Antibody variants against a YbjN domain-containing protein

A helical leucine, flanked by a glutamate and an arginine, stands out on the surface of the target, a YbjN domain-containing protein from Actinomycetota. Beside it run strands that mix tyrosines with charged side chains. The binder is an antibody Fv whose heavy and light chains both reach this site. All structures and outcomes described here come from computation, and none has been measured.

The target sequence is: MIEEAHALIDAHLFGPINDEPAIQHVEYEAELRRWYVRFGCDGRDAATIYFDLHQRTLRHELYFLPAPEDQARKAELAIWVLQRNHDLYGTRFSMGPEGDIYLTGRLALEHLTVGELDRIIGVLYEVVERWFGAAVKIAYGPRT

The starting antibody is: VH: QITLKESGPTLVKPTQTLTLTCTFSGFSDATSEYIVSWIRQPPGKALEWLASIVEDDRKIYNPSLKSRLTVTKDTSKNQVVLTMTNMDPVDTATYYCARRRRSHLDYWGQGTLVTVSS VL: DIQMTQSPSSLSTSVGDRVTITCRASQDIWILLAWYQQKPGKAPKLLIYDADILRSGVASRFSGSGSGTDFTFTISSLQPEDVATYFCQQSKKAKFTFGQGTKLEIK

Structure prediction before any mutation:
């Protein structure tokens, strides 16, 4: 199971995904069974997806936005990302213990396909493209 | 919030086995993916990574020390245990446990100084 | 093994000065580099990861840059509380390796 998953992920990320115009870098670290997928996007120079292959899951994480120091803005941002989670599929916003915002998720290996891998990468790309600018405005933008 | 704390003996004789325990809170196997790493720092010297354990029980060791190291976890106690055999005075160092998130060590314990001396 | 070489090994300068510390990896580590601050008797504190991402809660006078093998850590205006040892760490390999550190003091 895990060997088949590894082969599927590695071939797809270093093959078709690496050939996509938005993808800047694909990297693999063998001891952790971790892939890095970096893509270019509007509103920020790039974002990096971490894929971690575990015994029963493929897990992903993307660093989205640092926490604002202002507590009122931090609270507003937290509510806003929770509201966005209502409509997300296959990933979700999460807050780290430091207060920073991430996109994270887990996929059971029994459900892993090339199609599911594409969907995860696609939704992460779309969330960053669509919502990063709005999140920055909430966290750091001027008030009117 | 997230804390890690090292515990164990502060004085060990040469040839003895060192056992250190890292007790952590604010994350667990059941709810979080994490990697706990052991790092040491001899007085006035650079940090040296020793071992890591992933929440799914995968273990990764520094190859130069692998024959002397064992890392295990006790999920019921939120503890990670490091064992290092055949201690020598050159192993005198402050021993840290730390949590790895992505590519970095975001939370560190306070460290415990272990002196190896007759 | 990936060797991390820091420069300088120590630095003494004045409050308000710009501080620059460099870190060189023996192999290409892409952007997988972190910077830590360690005060005497204390555990290291993460400042910067992925070469240039400032950890939340870290003062904006700290910054990092670089990719591949050459990395730079900068304090734009040194403050009294910045007296510490600073070191880099590569995470390209699961066997983490650390720079030897740069001891920063105020004249």
């Amino acid at each position: 199971m895990i060997e088949e998953a590894h082969a599927l992920i590695d071939a797809h990320l270093f093959g078709p995904i690496n050939d996509e115009p938005a993808i800047q870098h694909v990297e693999y670290e063998a001891e952790l069974r971790r892939w890095y997928v970096r893509f270019g996007c509007d509103g920020r120079d790039a974002a990096t997806i971490y894929f971690d292959l575990h015994q029963r899951t493929l897990r992903h994480e993307l660093y989205f936005l640092p926490a604002p120091e202002d507590q009122a803005r931090k609270a507003e941002l937290a509510i806003w990302v929770l509201q966005r989670n209502h409509d997300l599929y296959g990933t979700r916003f999460s807050m780290g213990p430091e207060g920073d915002i991430y996109l994270t998720g887990r996929l059971a290996l029994e459900h892993l396909t090339v199609g599911e891998l594409d969907r995860i990468i696609g939704v992460l790309y779309e969330v960053v493209e669509r919502w990063f600018g709005a999140a920055v405005k909430i966290a750091y933008g001027p008030r009117t | 919030q997230i804390t890690l704390k090292e515990s164990g003996p502060t004085l060990v004789k040469p040839t003895q086995t060192l056992t250190l325990t890292c007790t952590f809170s604010g994350f667990s196997d059941a709810t979080s993916e994490y990697i706990v790493s052991w790092i040491r720092q001899p007085p006035g010297k650079a940090l040296e990574w020793l071992a890591s354990i992933v929440e799914d029980d995968r273990k990764i060791y520094n190859p130069s020390l692998k024959s002397r190291l064992t890392v295990t976890k006790d999920t019921s106690k939120n503890q990670v245990v490091l064992t290092m055999t055949n201690m020598d005075p050159v192993d005198t160092a402050t021993y840290y446990c730390a949590r790895r998130r992505r590519s970095h060590l975001d939370y560190w314990g306070q460290g415990t100084l272990v002196t190896v001396s007759s | 093994d990936i060797q991390m070489t820091q420069s300088p090994s120590s630095l003494s300068t004045s409050v308000g000065d710009r501080v620059t510390i460099t870190c060189r990896a023996s192999q290409d580590i892409w952007i997988l580099l972190a910077w830590y601050q360690q005060k005497p008797g204390k555990a290291p504190k993460l400042l910067i990861y992925d070469a240039d991402i400032l950890r939340s809660g870290v003062a904006s006078r700290f910054s990092g840059s670089g990719s591949g093998t050459d990395f730079t850590f900068t304090i734009s205006s040194l403050q009294p509380e910045d007296v510490a040892t600073y070191f880099c760490q590569q995470s390209k390999k699961a066997k983490f390796t650390f720079g030897q550190g740069t001891k920063l003091e105020i004249k």

Residues are numbered sequentially along each chain, not by an antibody convention. At the start, heavy Ile35 and Ile60 rest against that leucine, target Leu32, while heavy Arg101 and Arg102 pair with target Glu61. Light Trp30 lies across the target's strands. Each mutant is built on the current lead and compared with it, beginning with this design.

The heavy R101H mutant is predicted to perform better against the target than the starting design. In CDR-H3, the arginine's salt bridge to target Glu61 gives way to a histidine hydrogen bond with target Tyr102, and the backbone of light Ala94 gains a bond to target Glu29. With heavy Arg102 already serving Glu61, another positive charge may be dispensable. This mutant becomes the current lead.

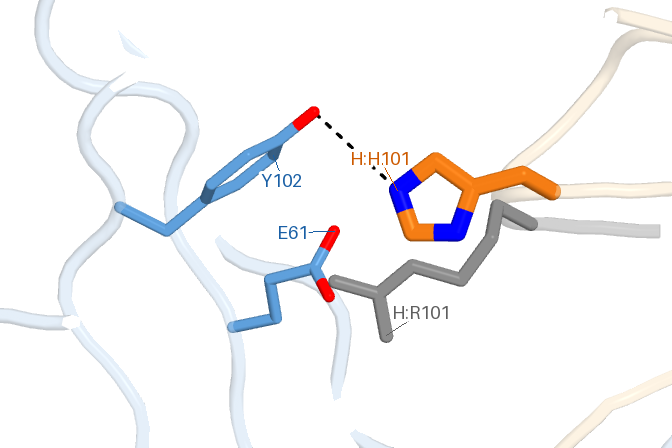
Heavy R101H beside target Glu61 and Tyr102, with the old side chain gray, the new one orange and target residues blue. Each close-up shows one of several predicted models, with close polar atoms joined by dashes; the text goes by what most predictions agree on, which may be fewer bonds.

Heavy R102M with light F96Y seems to help predicted binding. Methionine gives up the arginine's salt bridge to target Glu61 and contact with Tyr63, and settles against target Tyr50, Glu61 and Tyr102, keeping the backbone hydrogen bond to Arg34. A flexible, nonpolar chain plausibly suits these rings. Light residue 96 makes no lasting contact in either form, but its share cannot be separated out. Both mutations are carried forward.

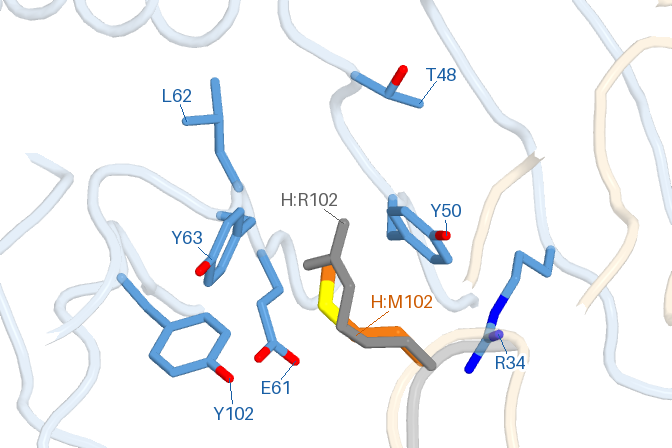
Heavy R102M among target Arg34, Tyr50, Glu61, Tyr63 and Tyr102.

The mutant combining light L32V and A94H is expected to associate less readily than the current lead. Valine, shorter than leucine, scarcely reaches target Tyr36, while histidine meets target Glu31 and Leu32 as alanine does. Poorer cover of the tyrosine may be the cost, even though heavy Arg100 gains polar bonds to target Glu29 and Tyr36. Neither mutation is kept.

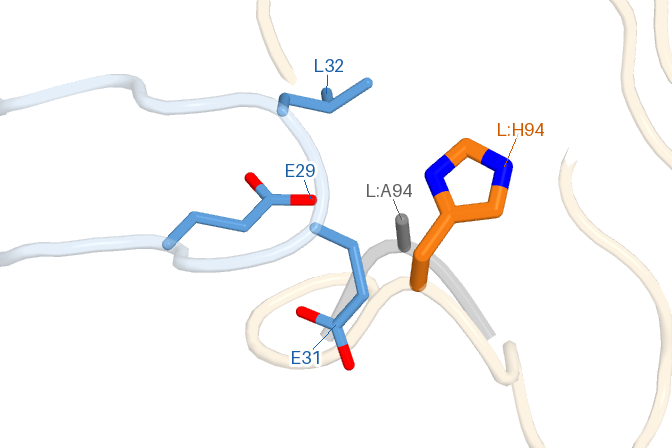
Light A94H near target Glu29, Glu31 and Leu32.

Following heavy S103T, the modelled complex is less stable. The CDR-H3 serine hydrogen-bonds to target Tyr50, whereas threonine leans on target Tyr36 and Tyr50 without that bond. Packing also lapses between heavy His101 and target Glu61, and between heavy Ile60 and target Glu31, suggesting that the added methyl group shifts the fit. Serine stays.

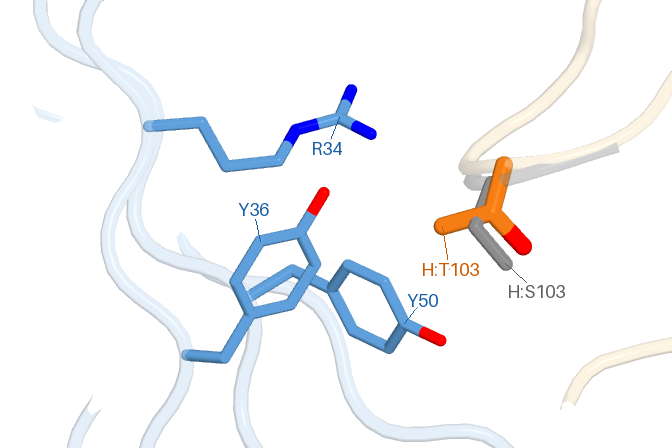
Heavy S103T with target Arg34, Tyr36 and Tyr50.

With heavy E55D and light K95P, the predicted grip on the target tightens. The shorter acid in CDR-H2 keeps its salt bridge to target Arg59, while proline in CDR-L3 abandons the lysine's bridge to target Glu31. Heavy Arg100 now pairs with target Glu29, heavy Ile60 meets target Leu32 and heavy Glu33 lies against target Arg106, although heavy Ser103 leaves target Tyr50. Proline may steady its loop, but the gain belongs to the pair, and both join the current lead.

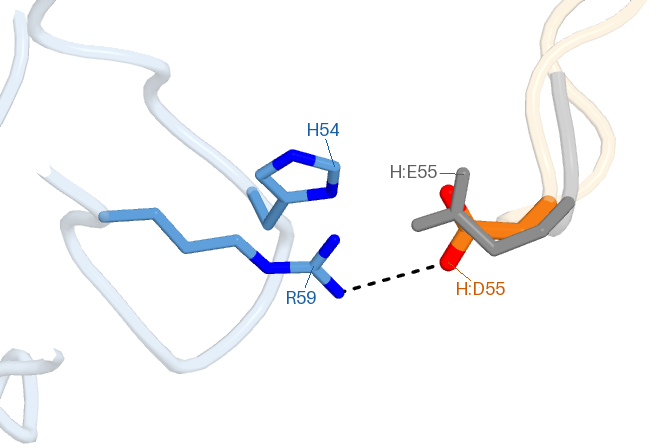
Heavy E55D beside target His54 and Arg59.

The form carrying heavy M102W and light Y49R is computed to perform on a par with the current lead. Tryptophan extends onto target Arg34, Phe51 and Asp52 and hydrogen-bonds to Glu61, but loses target Tyr102. The framework arginine bonds to target Tyr50 and rests on Tyr63. Packing lost by heavy Glu33 and His101 may offset these additions, and the pair is set aside.

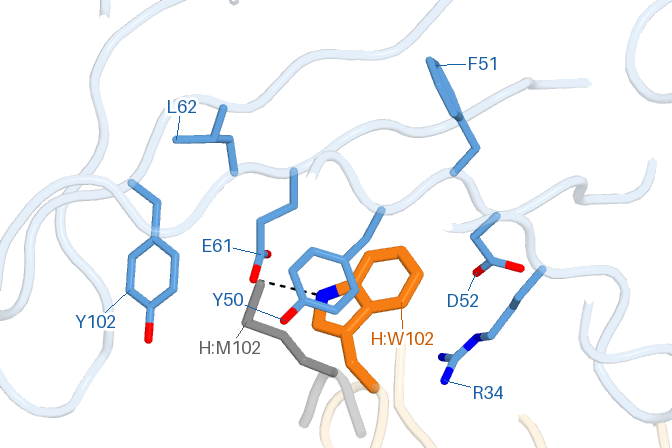
Heavy M102W among target Arg34, Tyr50, Phe51, Asp52, Glu61 and Tyr102.

Light K93R seems not to matter for predicted binding. Lysine and arginine alike only graze target Glu31, so the exchange preserves the charge and creates no new interaction. The current lead keeps its lysine.

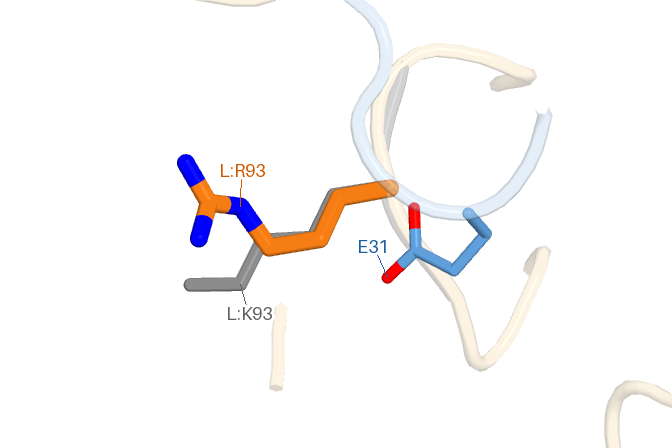
Light K93R near target Glu31.

The heavy E33Y and R99D mutant is expected to associate about as readily as the current lead. Tyrosine in CDR-H1 stays against target Arg59 but forfeits the glutamate's salt bridges to Arg59 and Arg106. Aspartate loses the arginine's faint touch on target Pro97, which heavy Tyr107 now contacts. The contacts do not clearly explain why losing the bridges costs so little. Neither mutation is retained.

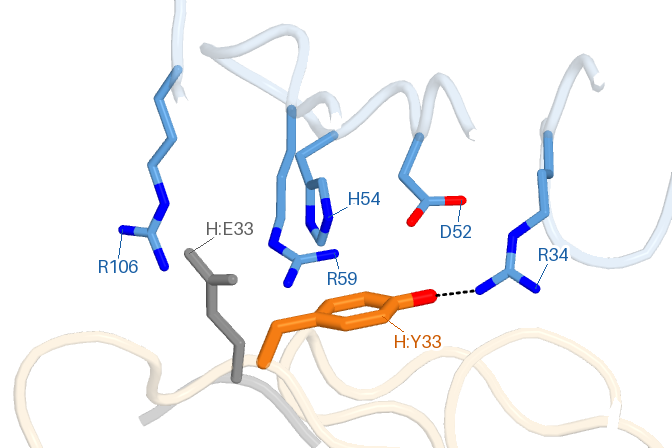
Heavy E33Y with target Asp52, His54, Arg59 and Arg106.

Following light W30S, the complex is predicted to be far less stable. The CDR-L1 tryptophan spans target His25, Glu27, Tyr36 and Arg38, whereas serine reaches only Glu27. Effects spread to the other chain, where heavy Asp55 loses its bridge to target Arg59. The broad indole ring probably both covers the strands and holds the Fv in position. Tryptophan remains.

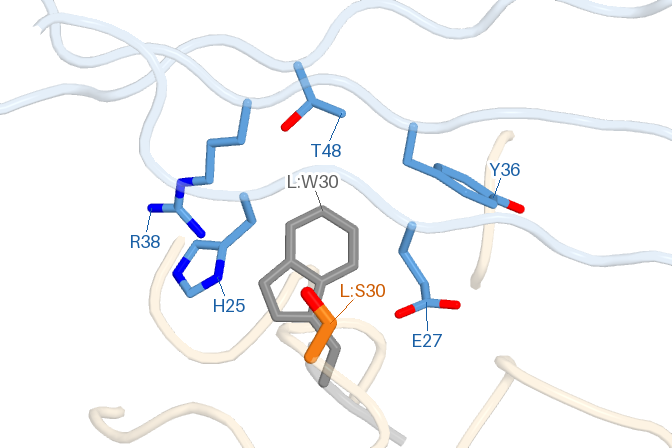
Light W30S against target His25, Glu27, Tyr36 and Arg38.

The modelled grip of the heavy E33D mutant neither tightens nor loosens appreciably. Aspartate no longer lies against target Arg106, but it preserves the salt bridges to that residue and to target Arg59. These long, flexible arginines can apparently accommodate either acid. The current lead is unchanged.

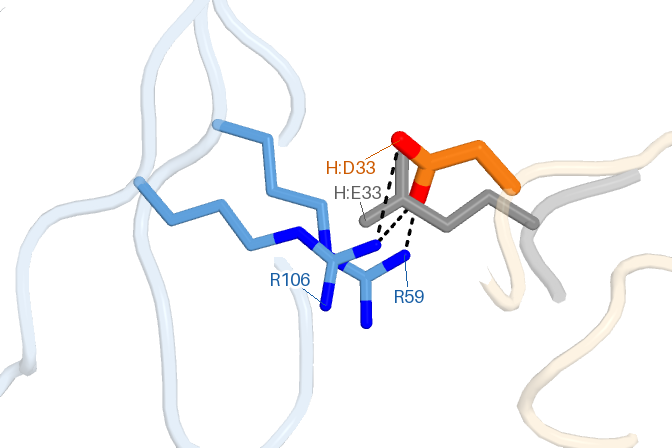
Heavy E33D beside target Arg59 and Arg106.

Against the target, the light K92V form is predicted to perform much like the current lead. Valine still touches target Glu27 but cannot make the lysine's salt bridge to it or the hydrogen bond to the backbone of target Tyr28. Those bonds may barely repay the cost of taking a charge out of water. The mutation is not adopted.

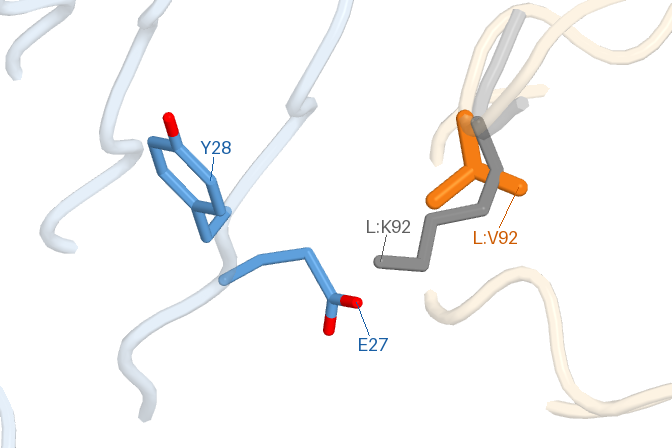
Light K92V next to target Glu27 and Tyr28.

Heavy E33D together with heavy V54I appears to make little difference to computed binding. Aspartate again pairs with target Arg59 and Arg106. Isoleucine turns the valine's marginal contact with target Leu32 into firmer packing, and heavy Ser103 regains its bond to target Tyr50, without evident benefit. Neither mutation goes forward.

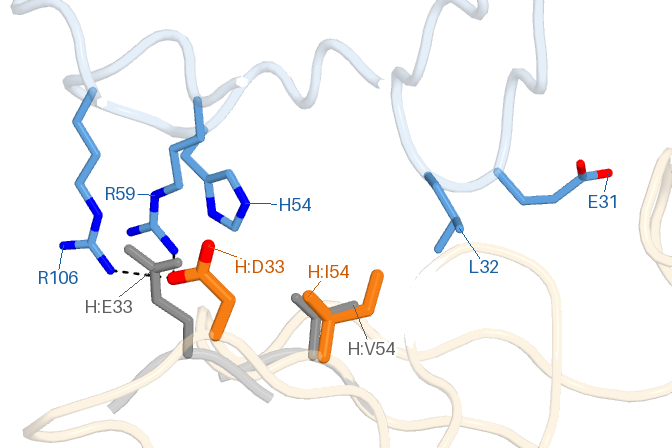
Heavy E33D and V54I with target Leu32, His54, Arg59 and Arg106.

The heavy M102Y mutant is predicted to associate less readily than the current lead. Tyrosine keeps the methionine's partners, target Tyr50, Glu61 and Tyr102, and adds a hydrogen bond to Glu61, while heavy His101 ceases to lie against that glutamate. Tryptophan, in its paired mutant, makes a similar trade without a net penalty, so the contacts leave this result partly unexplained. Methionine stays.

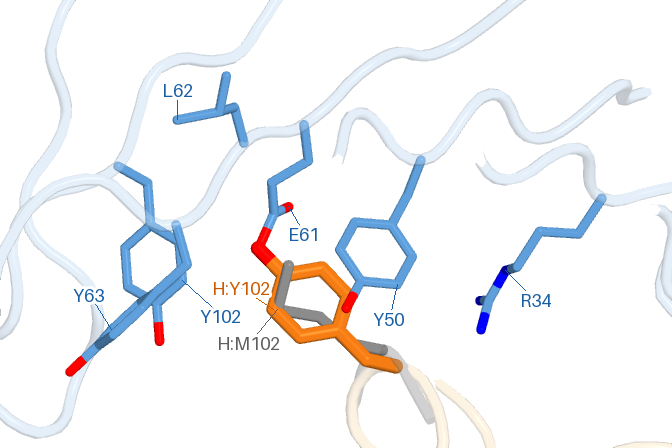
Heavy M102Y among target Arg34, Tyr50, Glu61 and Tyr102.

After light S56T, the modelled complex is about equally stable. Threonine preserves the CDR-L2 hydroxyl bond to target Asp100 and adds some packing against it, which presumably buries little on this loop of the target. The current lead retains serine.

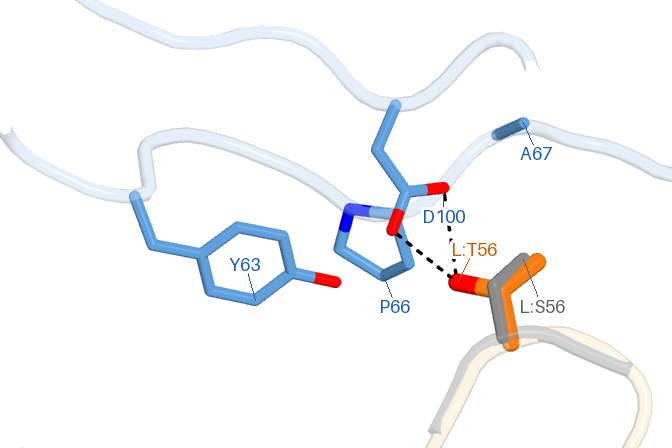
Light S56T near target Tyr63, Pro66, Ala67 and Asp100.

With heavy V54W and R58W, the predicted grip loosens. Heavy Trp54 presses on target Leu32 and His54, which valine only skims. Heavy Trp58 remains against target Arg33 but bonds to the backbone of target Glu31 instead of Leu32. Heavy Ile35 and Ile60 both lose that leucine, and heavy Arg100 loses target Glu29, so the bulky rings in CDR-H2 may displace better-fitting partners. Both are dropped.

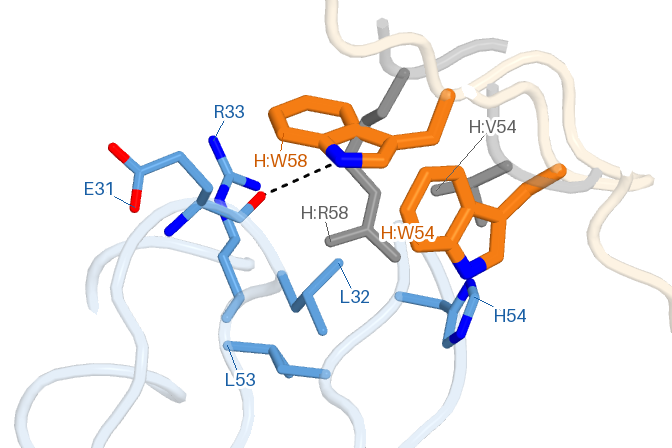
Heavy V54W and R58W around target Glu31, Leu32, Arg33 and His54.

The light L32T and Y49R form is computed to perform on a par with the current lead. Threonine maintains the leucine's contact with target Tyr36, and arginine lies on target Tyr63, which the original tyrosine hardly meets. Heavy Tyr107 and light Arg55 also engage target Glu98, yet the added contacts bring no clear advantage. The pair is not kept.

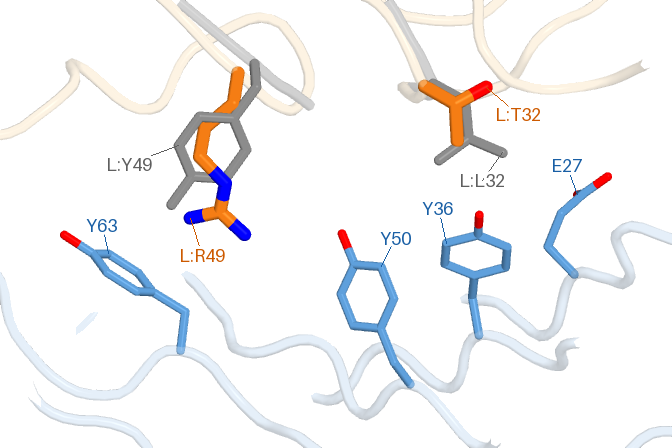
Light L32T and Y49R with target Glu27, Tyr36, Tyr50 and Tyr63.

The best design overall carries heavy E55D, R101H and R102M with light K95P and F96Y. It is predicted to bind far better than the start, and its interface is modelled with confidence. In that model, heavy His101 hydrogen-bonds to target Glu61 and light Tyr96 to target Glu29.

Its sequence is: VH: QITLKESGPTLVKPTQTLTLTCTFSGFSDATSEYIVSWIRQPPGKALEWLASIVDDDRKIYNPSLKSRLTVTKDTSKNQVVLTMTNMDPVDTATYYCARRHMSHLDYWGQGTLVTVSS VL: DIQMTQSPSSLSTSVGDRVTITCRASQDIWILLAWYQQKPGKAPKLLIYDADILRSGVASRFSGSGSGTDFTFTISSLQPEDVATYFCQQSKKAPYTFGQGTKLEIK

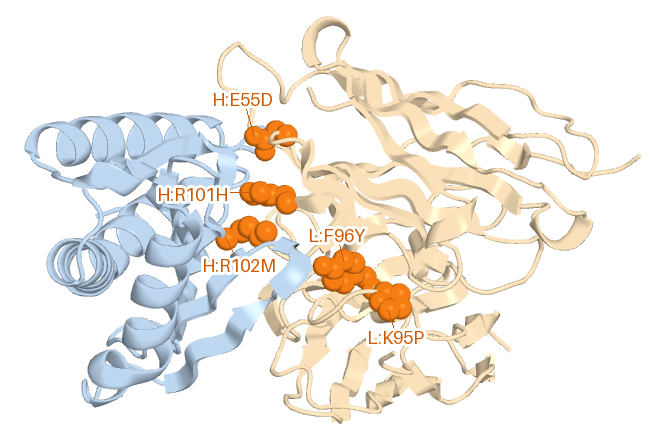
The whole final complex, with the target pale blue, the binder pale orange and side chains that differ from the start as orange spheres.

The predictions favor, most clearly, a broad aromatic side chain at light 30, where tryptophan covers target His25, Tyr36 and Arg38, supported by a residue at light 32 that stays against Tyr36. Facing target Tyr50, Glu61 and Tyr102, they prefer histidine to arginine at heavy 101 and flexible methionine to tyrosine at heavy 102. Aspartate at heavy 55, opposite target Arg59, is favored in company with proline at light 95, and the isoleucines at heavy 35 and 60 supply aliphatic packing around target Leu32. Heavy 33 and light 56, 92 and 93 tolerate the replacements tried.

The changes to avoid, by the same predictions, are a small side chain at light 30, threonine at heavy 103, paired tryptophans at heavy 54 and 58, and light Val32 combined with His94. On this highly charged surface, the models appear to reward a close fit more consistently than additional salt bridges or hydrogen bonds.